The target was a CoA-binding domain protein from Campylobacter, with this sequence: MQNVIDTILKTAKNIAVVGLSPDCAKSSFQVAQFLQNEGFKIYPIYPKENEILGEKVYRNLGEIKDKIDLVLMFRKGEVANELLPLLIEKKIPNFWLQLEIFNDEVKEKCKNLDINFIQNKCIMIEYQNRKNNARA

The starting design was an antibody Fv, numbered sequentially along each chain: VH: QVQLQESGAGLVKPSETLSLTCGVAGGSVRDGYWSWIRQPPGKGLEWIGEIFLSGRTNYNPSLKSRVTISVDTSKSQFSLKLSSVTAADTAVYYCARILHAFVDSNALAYWGQGTLVTVSS VL: DIQMTQSPSILSASVGDRVTITCRASQSIDDELAWYQQKPGKAPTLVIYDATDLHSGVPSRFSGTESGTEFTLTISSLQPDDFATYYCQQYYRGTRTFGQGTKLEIK

Predicted starting complex, target first:
């Protein structure tokens, strides 16, 4: 787990963010903005708006033509079942469900699919922890 | 489960600063969004403000000039300071956390027991 | 600022009754409304979130509805444990406003 998270944060560049709200009071917005400020390219996936954080909004993962390194999800755990076929089709190597979001069925499936699966962790907190430790 | 406990002085003199802390157990103070709410005796609930993961705060506009909310991650607690208090600030003060930190629902699911603060000479 | 107008202020009812409490928002708040129950001397507890979603552990006799800026909490068959004060709260776009409350009393 620790080595996988380190690898993801070191190597990922293009992050599709599922459930990225345009509302700055939402954690999805604040975490995505944090990642953008740290140099990651954000691809918002949301049912409304044309632009979030200065980036084009996509209605689903399948619409994105660019290569995606990580799918970061801010939706209920069962949505991961719907996304997994698209990760497989697009050969996306990393799937991250945020803090307090779980899908153990998808977790088990990813073991056999060469997809790194993270759940119940905040990517911003994990990034900040590693940045601080690297300086110590 | 996340558990919250308010603490602080129950009696504050007029014009002084009300200071409360909320202890967080069963989770990290960095893992959520944390609110303060108050209720004058026999009256309704009033939202005071909240603090986000990033340290960003939102305050009730009617209280904004007197309110400071902060977090201390080393002690796993967050705090409320309300300056220049009057008798109108006598209330039960609650701390609370949102239901899901990272799914788009900011309803307040976890509440402390509340603590009465009386402003009196 | 978004104002929440809750009605009625006091509701007298008997065990077994169907009761409805209403909140009206002064503007659109999407579905970002919660209902809380509060018993004397206790902290509020979450009943309904996102206008219609039942919080875990809450009995199925509780339900929420949304129509435009009007939101309702319904208890289909009132039980003794349901006599309490109920508050709505909006949490749209970084603010929070409670309704004035409805005291549900035994008739």
């Amino acid at each position: 787990m620790q080595n996988v998270i380190d690898t993801i944060l070191k190597t990922a560049k293009n992050i599709a963010v599922v459930g990225l709200s345009p509302d700055c009071a939402k954690s999805s917005f604040q975490v995505a903005q944090f990642l953008q400020n740290e140099g990651f390219k954000i691809y918002p996936i949301y049912p409304k708006e044309n632009e979030i954080l200065g980036e084009k909004v996509y209605r689903n993962l399948g619409e994105i033509k660019d290569k995606i390194d990580l799918v970061l999800m801010f939706r209920k755990g069962e949505v991961a079942n719907e996304l997994l076929p698209l990760l497989i089709e697009k050969k996306i190597p990393n799937f991250w469900l945020q803090l307090e979001i779980f899908n153990d069925e998808v977790k088990e499936k990813c073991k056999n699919l060469d997809i790194n699966f993270i759940q119940n962790k905040c990517i911003m907190i994990e990034y900040q922890n590693r940045k601080n430790n690297a300086r110590a | 489960q996340v558990q919250l406990q308010e603490s602080g002085a129950g009696l504050v003199k007029p014009s002084e600063t009300l200071s409360l802390t909320c202890g967080v157990a069963g989770g990290s103070v960095r893992d959520g969004y944390w609110s303060w709410i108050r209720q004058p005796p026999g009256k309704g609930l009033e939202w005071i403000g909240e603090i986000f993961l990033s340290g960003r705060t939102n305050y009730n506009p009617s209280l904004k000039s007197r309110v400071t909310i902060s977090v201390d991650t080393s002690k796993s607690q967050f705090s409320l300071k309300l300056s220049s208090v009057t008798a109108a600030d006598t209330a039960v003060y609650y701390c609370a956390r949102i239901l899901h930190a990272f799914v788009d629902s900011n309803a307040l699911a976890y509440w402390g027991q509340g603590t009465l603060v009386t402003v009196s000479s | 600022d978004i104002q929440m107008t809750q009605s009625p202020s006091i509701l007298s009812a008997s065990v077994g009754d169907r009761v409805t409490i209403t909140c009206r928002a002064s503007q659109s708040i999407d579905d970002e409304l919660a209902w809380y129950q509060q018993k004397p001397g206790k902290a509020p507890t979450l009943v309904i979130y996102d206008a219609t979603d039942l919080h875990s552990g809450v009995p199925s006799r509780f339900s929420g509805t949304e129509s435009g800026t009007e939101f309702t909490l319904t208890i289909s068959s009132l039980q003794p444990d349901d006599f309490a004060t109920y508050y709505c709260q909006q949490y749209y776009r970084g603010t929070r406003t409670f309704g004035q409350g409805t005291k549900l009393e035994i008739k």

All structures and outcomes were computed, with each effect judged from a predicted interface and nothing measured in a laboratory.

The first variant carried VH A101Y in CDR-H3. The starting design could not be placed reliably on the target, so VH Ala101 had no assignable partner. The edit was predicted to be deleterious and was dropped. With tyrosine the placement remained uncertain, leaving no contacts to explain the result.

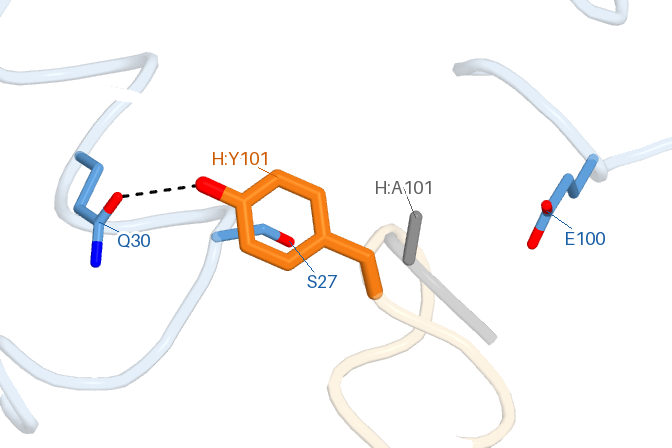
VH A101Y is shown with target Ser27, Gln30 and Glu100, with the old side chain gray, the new one orange and target residues blue. Here and below, any dashes link polar atoms that lie close in one sampled model; the text goes by what most predictions agree on, which may be fewer bonds.

VH N106D exchanged an amide for a carboxylate in the same loop, where the partners of VH Asn106 were likewise unknown. This variant ranked lower than the starting design, which remained the parent sequence. No dependable binding mode emerged to show what the added charge did.

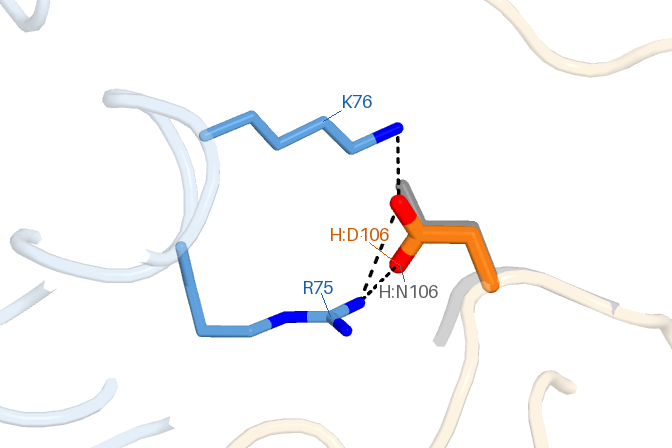
VH N106D is shown with target Arg75 and Lys76, the old binder superimposed on the new pose.

VH F52Y + VH D104S + VL R93P altered CDR-H2, CDR-H3 and CDR-L3, again at residues without defined contacts. The combination was predicted to impair binding and was discarded. Its complex was too uncertain to interpret, and no single edit could be blamed.

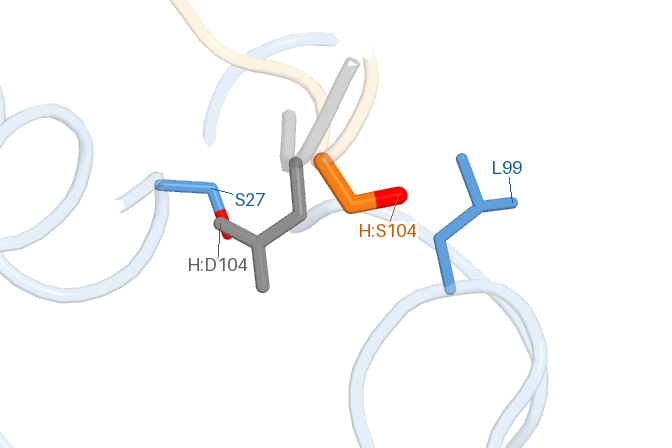
VH D104S is shown with target Ser27 and Leu99, the old binder superimposed on the new pose.

VH S54T added a methyl group to a CDR-H2 serine whose partners were also undefined. It was predicted to be beneficial, and the variant became the parent sequence. The Fv now took up a defined position, with VH Thr54 hydrogen-bonded to target Gln30 and resting against target Met124. Threonine probably suited this spot by offering both a hydroxyl to the amide and a small nonpolar surface to the methionine.

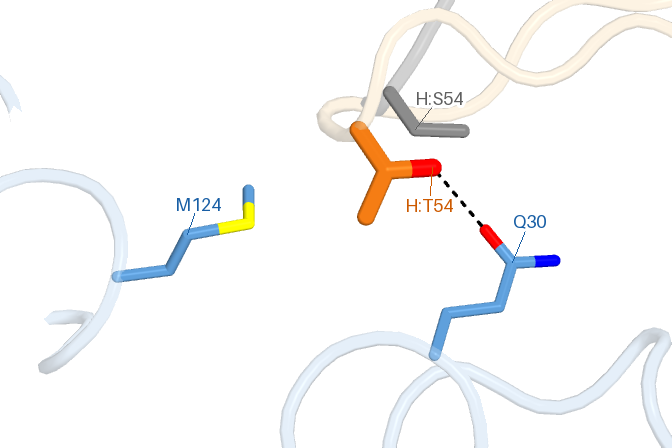
VH S54T is shown beside target Gln30 and Met124.

VH T54S + VH A101V + VL R93G changed that threonine together with VH Ala101, whose backbone hydrogen-bonded to target Ser27, and VL Arg93, which lay against target Asp23. The variant ranked lower and was not kept. VH Val101 retained the backbone bond and VL Gly93 made one to target Asp23, but VH Ser54 had no consistent partner. Elsewhere, contacts were both gained and lost. The result agreed with a preference for threonine, although the other edits may have contributed.

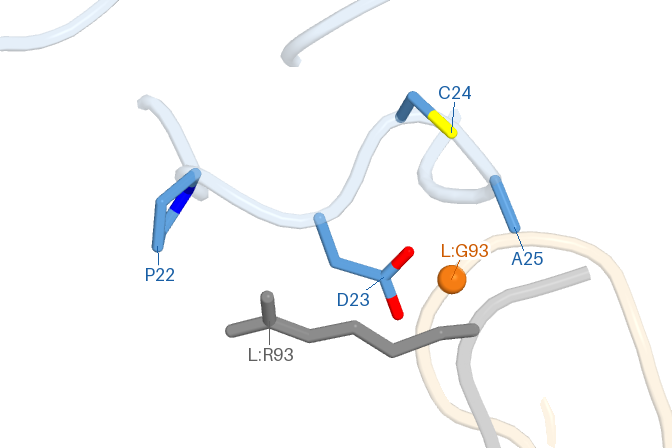
VL R93G is shown with target Pro22, Asp23, Cys24 and Ala25.

VL E32D shortened a CDR-L1 glutamate that formed a salt bridge with target Lys26 while lying near the like charge of target Asp23. The edit was predicted to improve binding and was carried forward. Aspartate kept both relationships, and VH Asp104 gained hydrogen bonds to target Ser27 and the backbone of target Ser28. The benefit may therefore have been indirect, with the shorter side chain letting CDR-H3 settle more closely in this background.

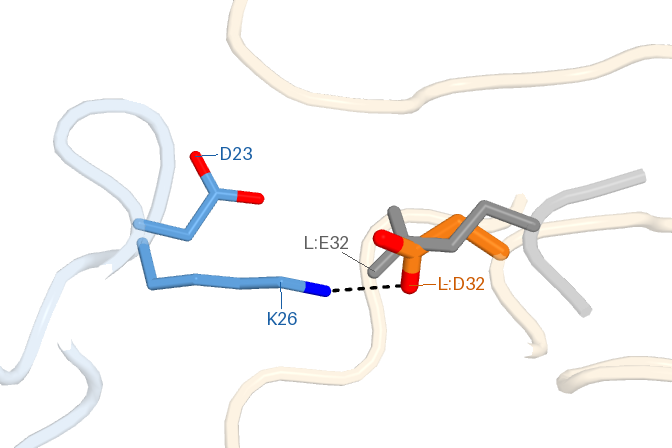
VL E32D is shown with target Asp23 and Lys26.

VH N106K replaced an asparagine that hydrogen-bonded to the backbone of target Ala25. The variant ranked far lower, and the parent sequence stood. VH Lys106 lost that bond and lay against target Lys26. Trading a short, well-placed amide for a positive charge beside another lysine was a plausible cause.

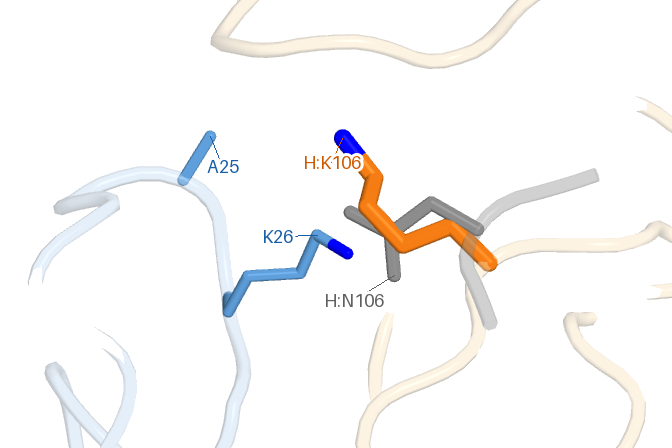
VH N106K is shown with target Ala25 and Lys26.

In VH Y33K + VH F52M + VH D104E, each heavy-chain CDR received an edit. VH Tyr33 had touched target Ala25, VH Phe52 had touched target Gln30, and VH Asp104 had hydrogen-bonded along target Lys26, Ser27 and Ser28. The set was predicted to be strongly deleterious and was dropped. The Fv no longer had a reliable placement. Either the loss of aromatic packing or the lengthening of a closely fitted carboxylate could have been responsible.

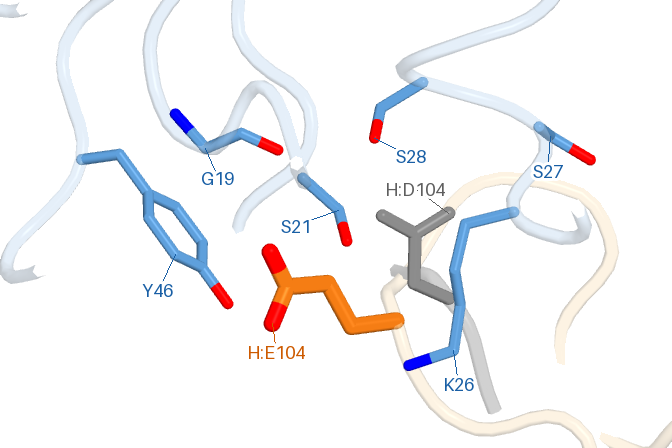
VH D104E is shown with target residues including Ser21, Lys26, Ser27 and Ser28.

VL R93P, now on its own, replaced an arginine that leaned on target Asp23 and bonded to it through the main chain. This was predicted to impair binding severely, so arginine stayed. The model gave no trustworthy complex. Proline lacks a backbone NH and restricts loop geometry, which probably removed the hydrogen bond that even glycine had been able to make.

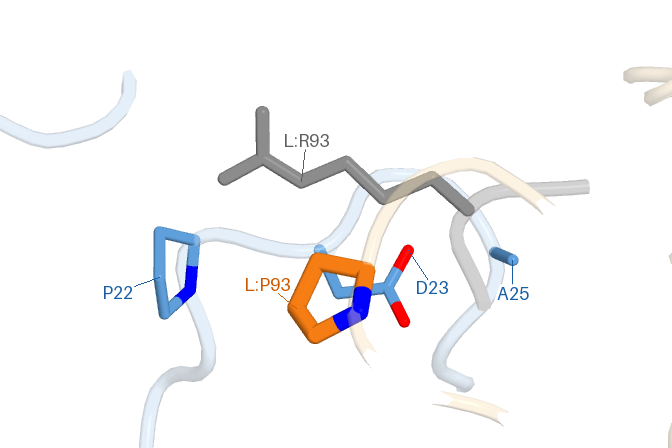
VL R93P is shown with target Pro22, Asp23 and Ala25.

VH Y33D + VH V103G + VL D32E replaced the tyrosine against target Ala25, a valine against target Arg75 and Ile101, and the aspartate paired with target Lys26. The variant ranked higher, and all three edits entered the parent sequence. VH Asp33 only grazed target Ser27, VH Gly103 only brushed target Phe74, Arg75 and Lys76, and VL Glu32 kept the salt bridge.

Around them, VL Asp53 gained a salt bridge to target Lys76, while VH Phe52 and VH Asn106 gained packing against target Ala25 and Lys26, respectively. VH Ala101 and VH Phe102 lost some contacts. Removing bulk may have allowed the loops to reseat, but no edit could be credited individually, and the return to glutamate was not necessarily helpful.

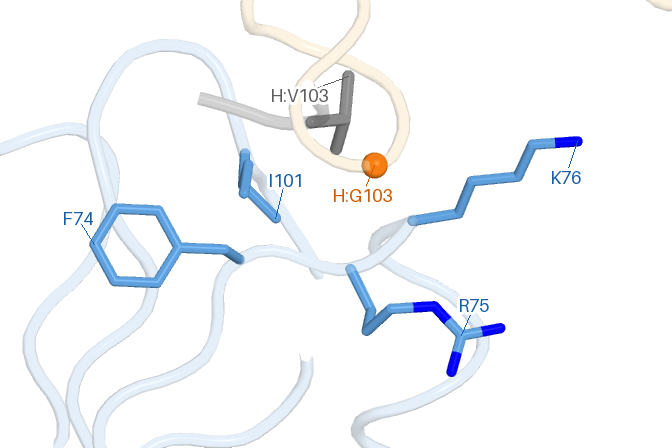
VH V103G is shown with target Phe74, Arg75, Lys76 and Ile101.

VH R56F + VH G103D + VH N106H changed that lightly engaged glycine, the asparagine at target Ala25 and Lys26, and VH Arg56, which bonded to the backbone of target Cys24 and lay along target Cys24 and Gln30. The variant ranked far lower and was set aside. VH Asp103 formed a salt bridge with target Arg75, and both new rings found packing, but neither reproduced the hydrogen bond to the target backbone. Those losses, along with lost CDR-H1 packing at target Leu99 and Ile125, probably outweighed the new ion pair.

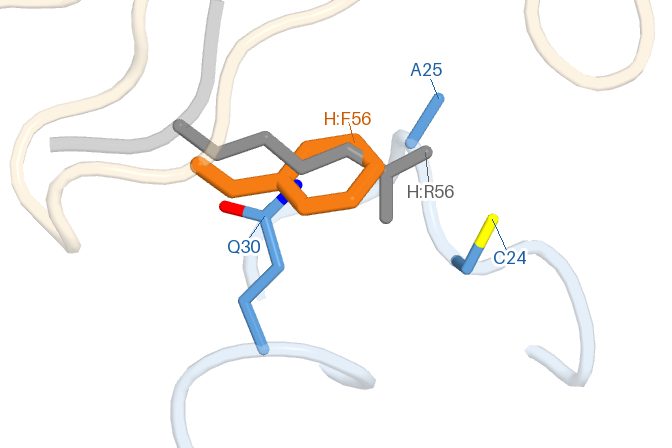
VH R56F is shown with target Cys24, Ala25 and Gln30.

VH G103W + VH D104Q + VL D53Y replaced the same glycine, the aspartate bonded along target Lys26 to Ser28, and the CDR-L2 aspartate paired with target Lys76. Together they were predicted to be deleterious, and none was retained. VH Trp103 lay against target Lys76 and Ile101, and VH Phe102 gained packing. VH Gln104 reached the backbone of target Gly19 and Phe74 instead of that of target Ser27 and Ser28, while VL Tyr53 found no lasting partner. Extra packing apparently did not compensate for the missing carboxylates.

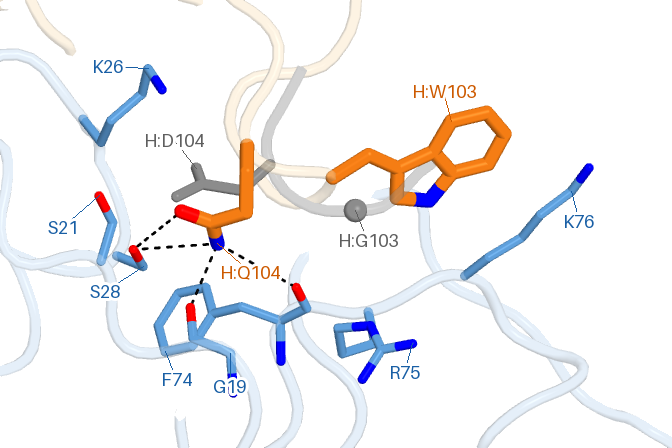
VH G103W + VH D104Q is shown with target residues including Gly19, Ser28, Phe74 and Lys76.

VH N106Q added one methylene to the asparagine that bonded to the backbone of target Ala25 and touched target Lys26. The edit was predicted to impair binding greatly, leaving the parent sequence unchanged. Glutamine made the same kinds of contact with the same residues, so the contacts did not explain the loss. The longer side chain may have kept its bond only at the cost of strain.

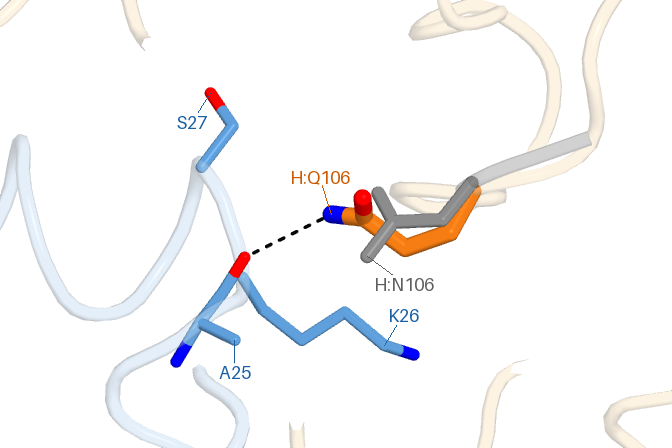
VH N106Q is shown with target Ala25, Lys26 and Ser27.

VH A101I + VH D104Q + VH S105D lay wholly within CDR-H3. The alanine had rested on target Glu100, the aspartate had held target Lys26 to Ser28, and the serine had skimmed target Lys26. The variant ranked far lower and was discarded. VH Ile101 made no consistent contact, VH Gln104 again switched backbone partners, and VH Asp105 formed no salt bridge with the nearby lysine. Losing VH Asp104 was a likely contributor, although that edit was not isolated.

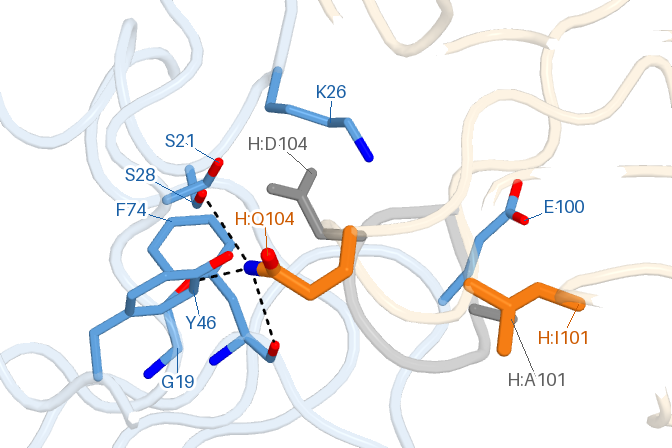
VH A101I + VH D104Q is shown with target residues including Gly19, Ser28, Phe74 and Glu100.

VH R56L + VH F102Y + VL G94L replaced the arginine at target Cys24 and Gln30, a phenylalanine against target Lys76, and a glycine in marginal contact with target Asp23 and Ala25. The predicted effect was deleterious, and the parent sequence was kept. VH Tyr102 preserved its packing and VL Leu94 met target Cys24 and Ala25, but VH Leu56 touched only target Gln30. Like phenylalanine, leucine could not supply arginine's hydrogen bond, which may have contributed to the decline.

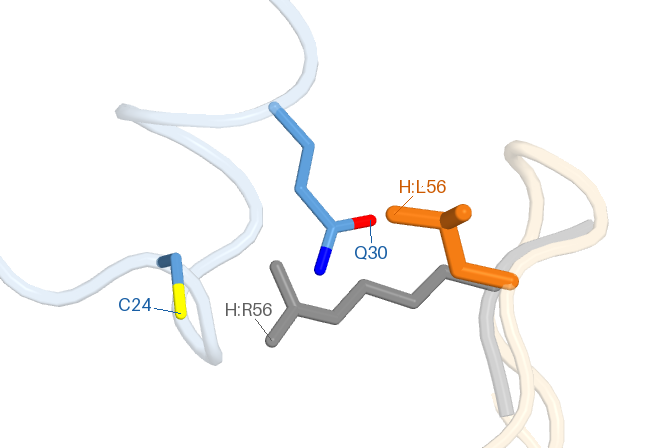
VH R56L is shown with target Cys24 and Gln30.

VH A101R + VH N106E + VL D53W changed the alanine on target Glu100, the asparagine at target Ala25 and Lys26, and the aspartate bridging to target Lys76. The combination was predicted to be strongly deleterious and was not carried forward. No reliable complex remained, so any pairing of the new charges with the target could not be assessed. Larger side chains at three compact positions may have disrupted the fit.

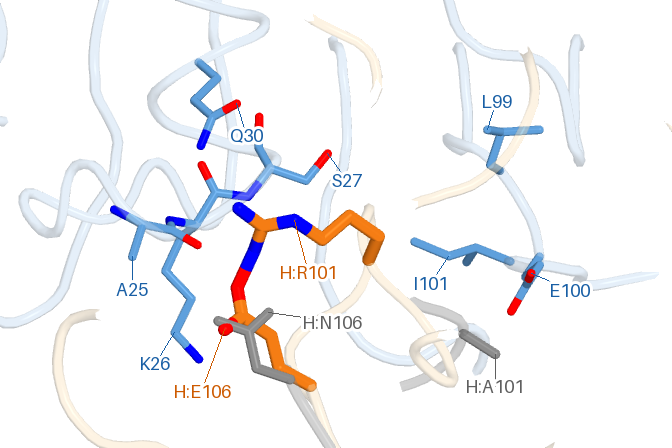
VH A101R + VH N106E is shown with target residues including Ala25, Lys26 and Glu100, the variant superimposed on the earlier design's pose.

The best design overall was the variant produced by VH Y33D + VH V103G + VL D32E. Because VL Glu32 had been restored, it differed from the start only by VH Y33D + VH S54T + VH V103G. It ranked far higher than the start, had a confidently predicted interface, and had this sequence: VH: QVQLQESGAGLVKPSETLSLTCGVAGGSVRDGDWSWIRQPPGKGLEWIGEIFLTGRTNYNPSLKSRVTISVDTSKSQFSLKLSSVTAADTAVYYCARILHAFGDSNALAYWGQGTLVTVSS VL: DIQMTQSPSILSASVGDRVTITCRASQSIDDELAWYQQKPGKAPTLVIYDATDLHSGVPSRFSGTESGTEFTLTISSLQPDDFATYYCQQYYRGTRTFGQGTKLEIK

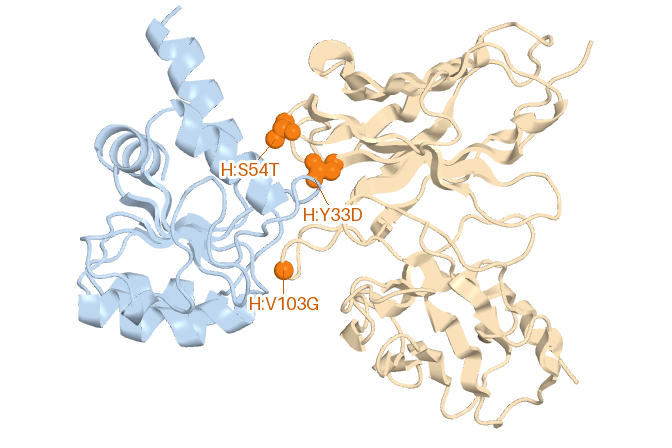
The final complex is shown with the target pale blue, the binder pale orange and the side chains that differ from the start as orange spheres.

The predictions favored closely fitted polar groups along the target stretch from Asp23 to Gln30. VH Asp104 offered a short carboxylate to target Ser27 and Ser28, VH Asn106 a short amide to the backbone of target Ala25, and VH Arg56 a donor to the backbone of target Cys24. VL Arg93 held target Asp23 through its main chain, VH Phe52 supplied aromatic packing, and VH Thr54 joined a hydrogen bond at target Gln30 to packing at target Met124. Single edits supported the choices of VH Thr54 and VH Asn106 most directly.

Around this core, the favored design placed acidic side chains at VL positions 32 and 53 against target Lys26 and Lys76, and VH Arg97 against target Glu100. VH Arg30 reached target Ile125, Gln128 and Asn129, and small residues occupied VH positions 101 and 103. The predictions argued against proline at VL position 93 and against every tested replacement of VH Asn106, even glutamine. Less directly, the combined edits argued against giving up hydrogen bonds to the target backbone in exchange for more bulk or a new salt bridge.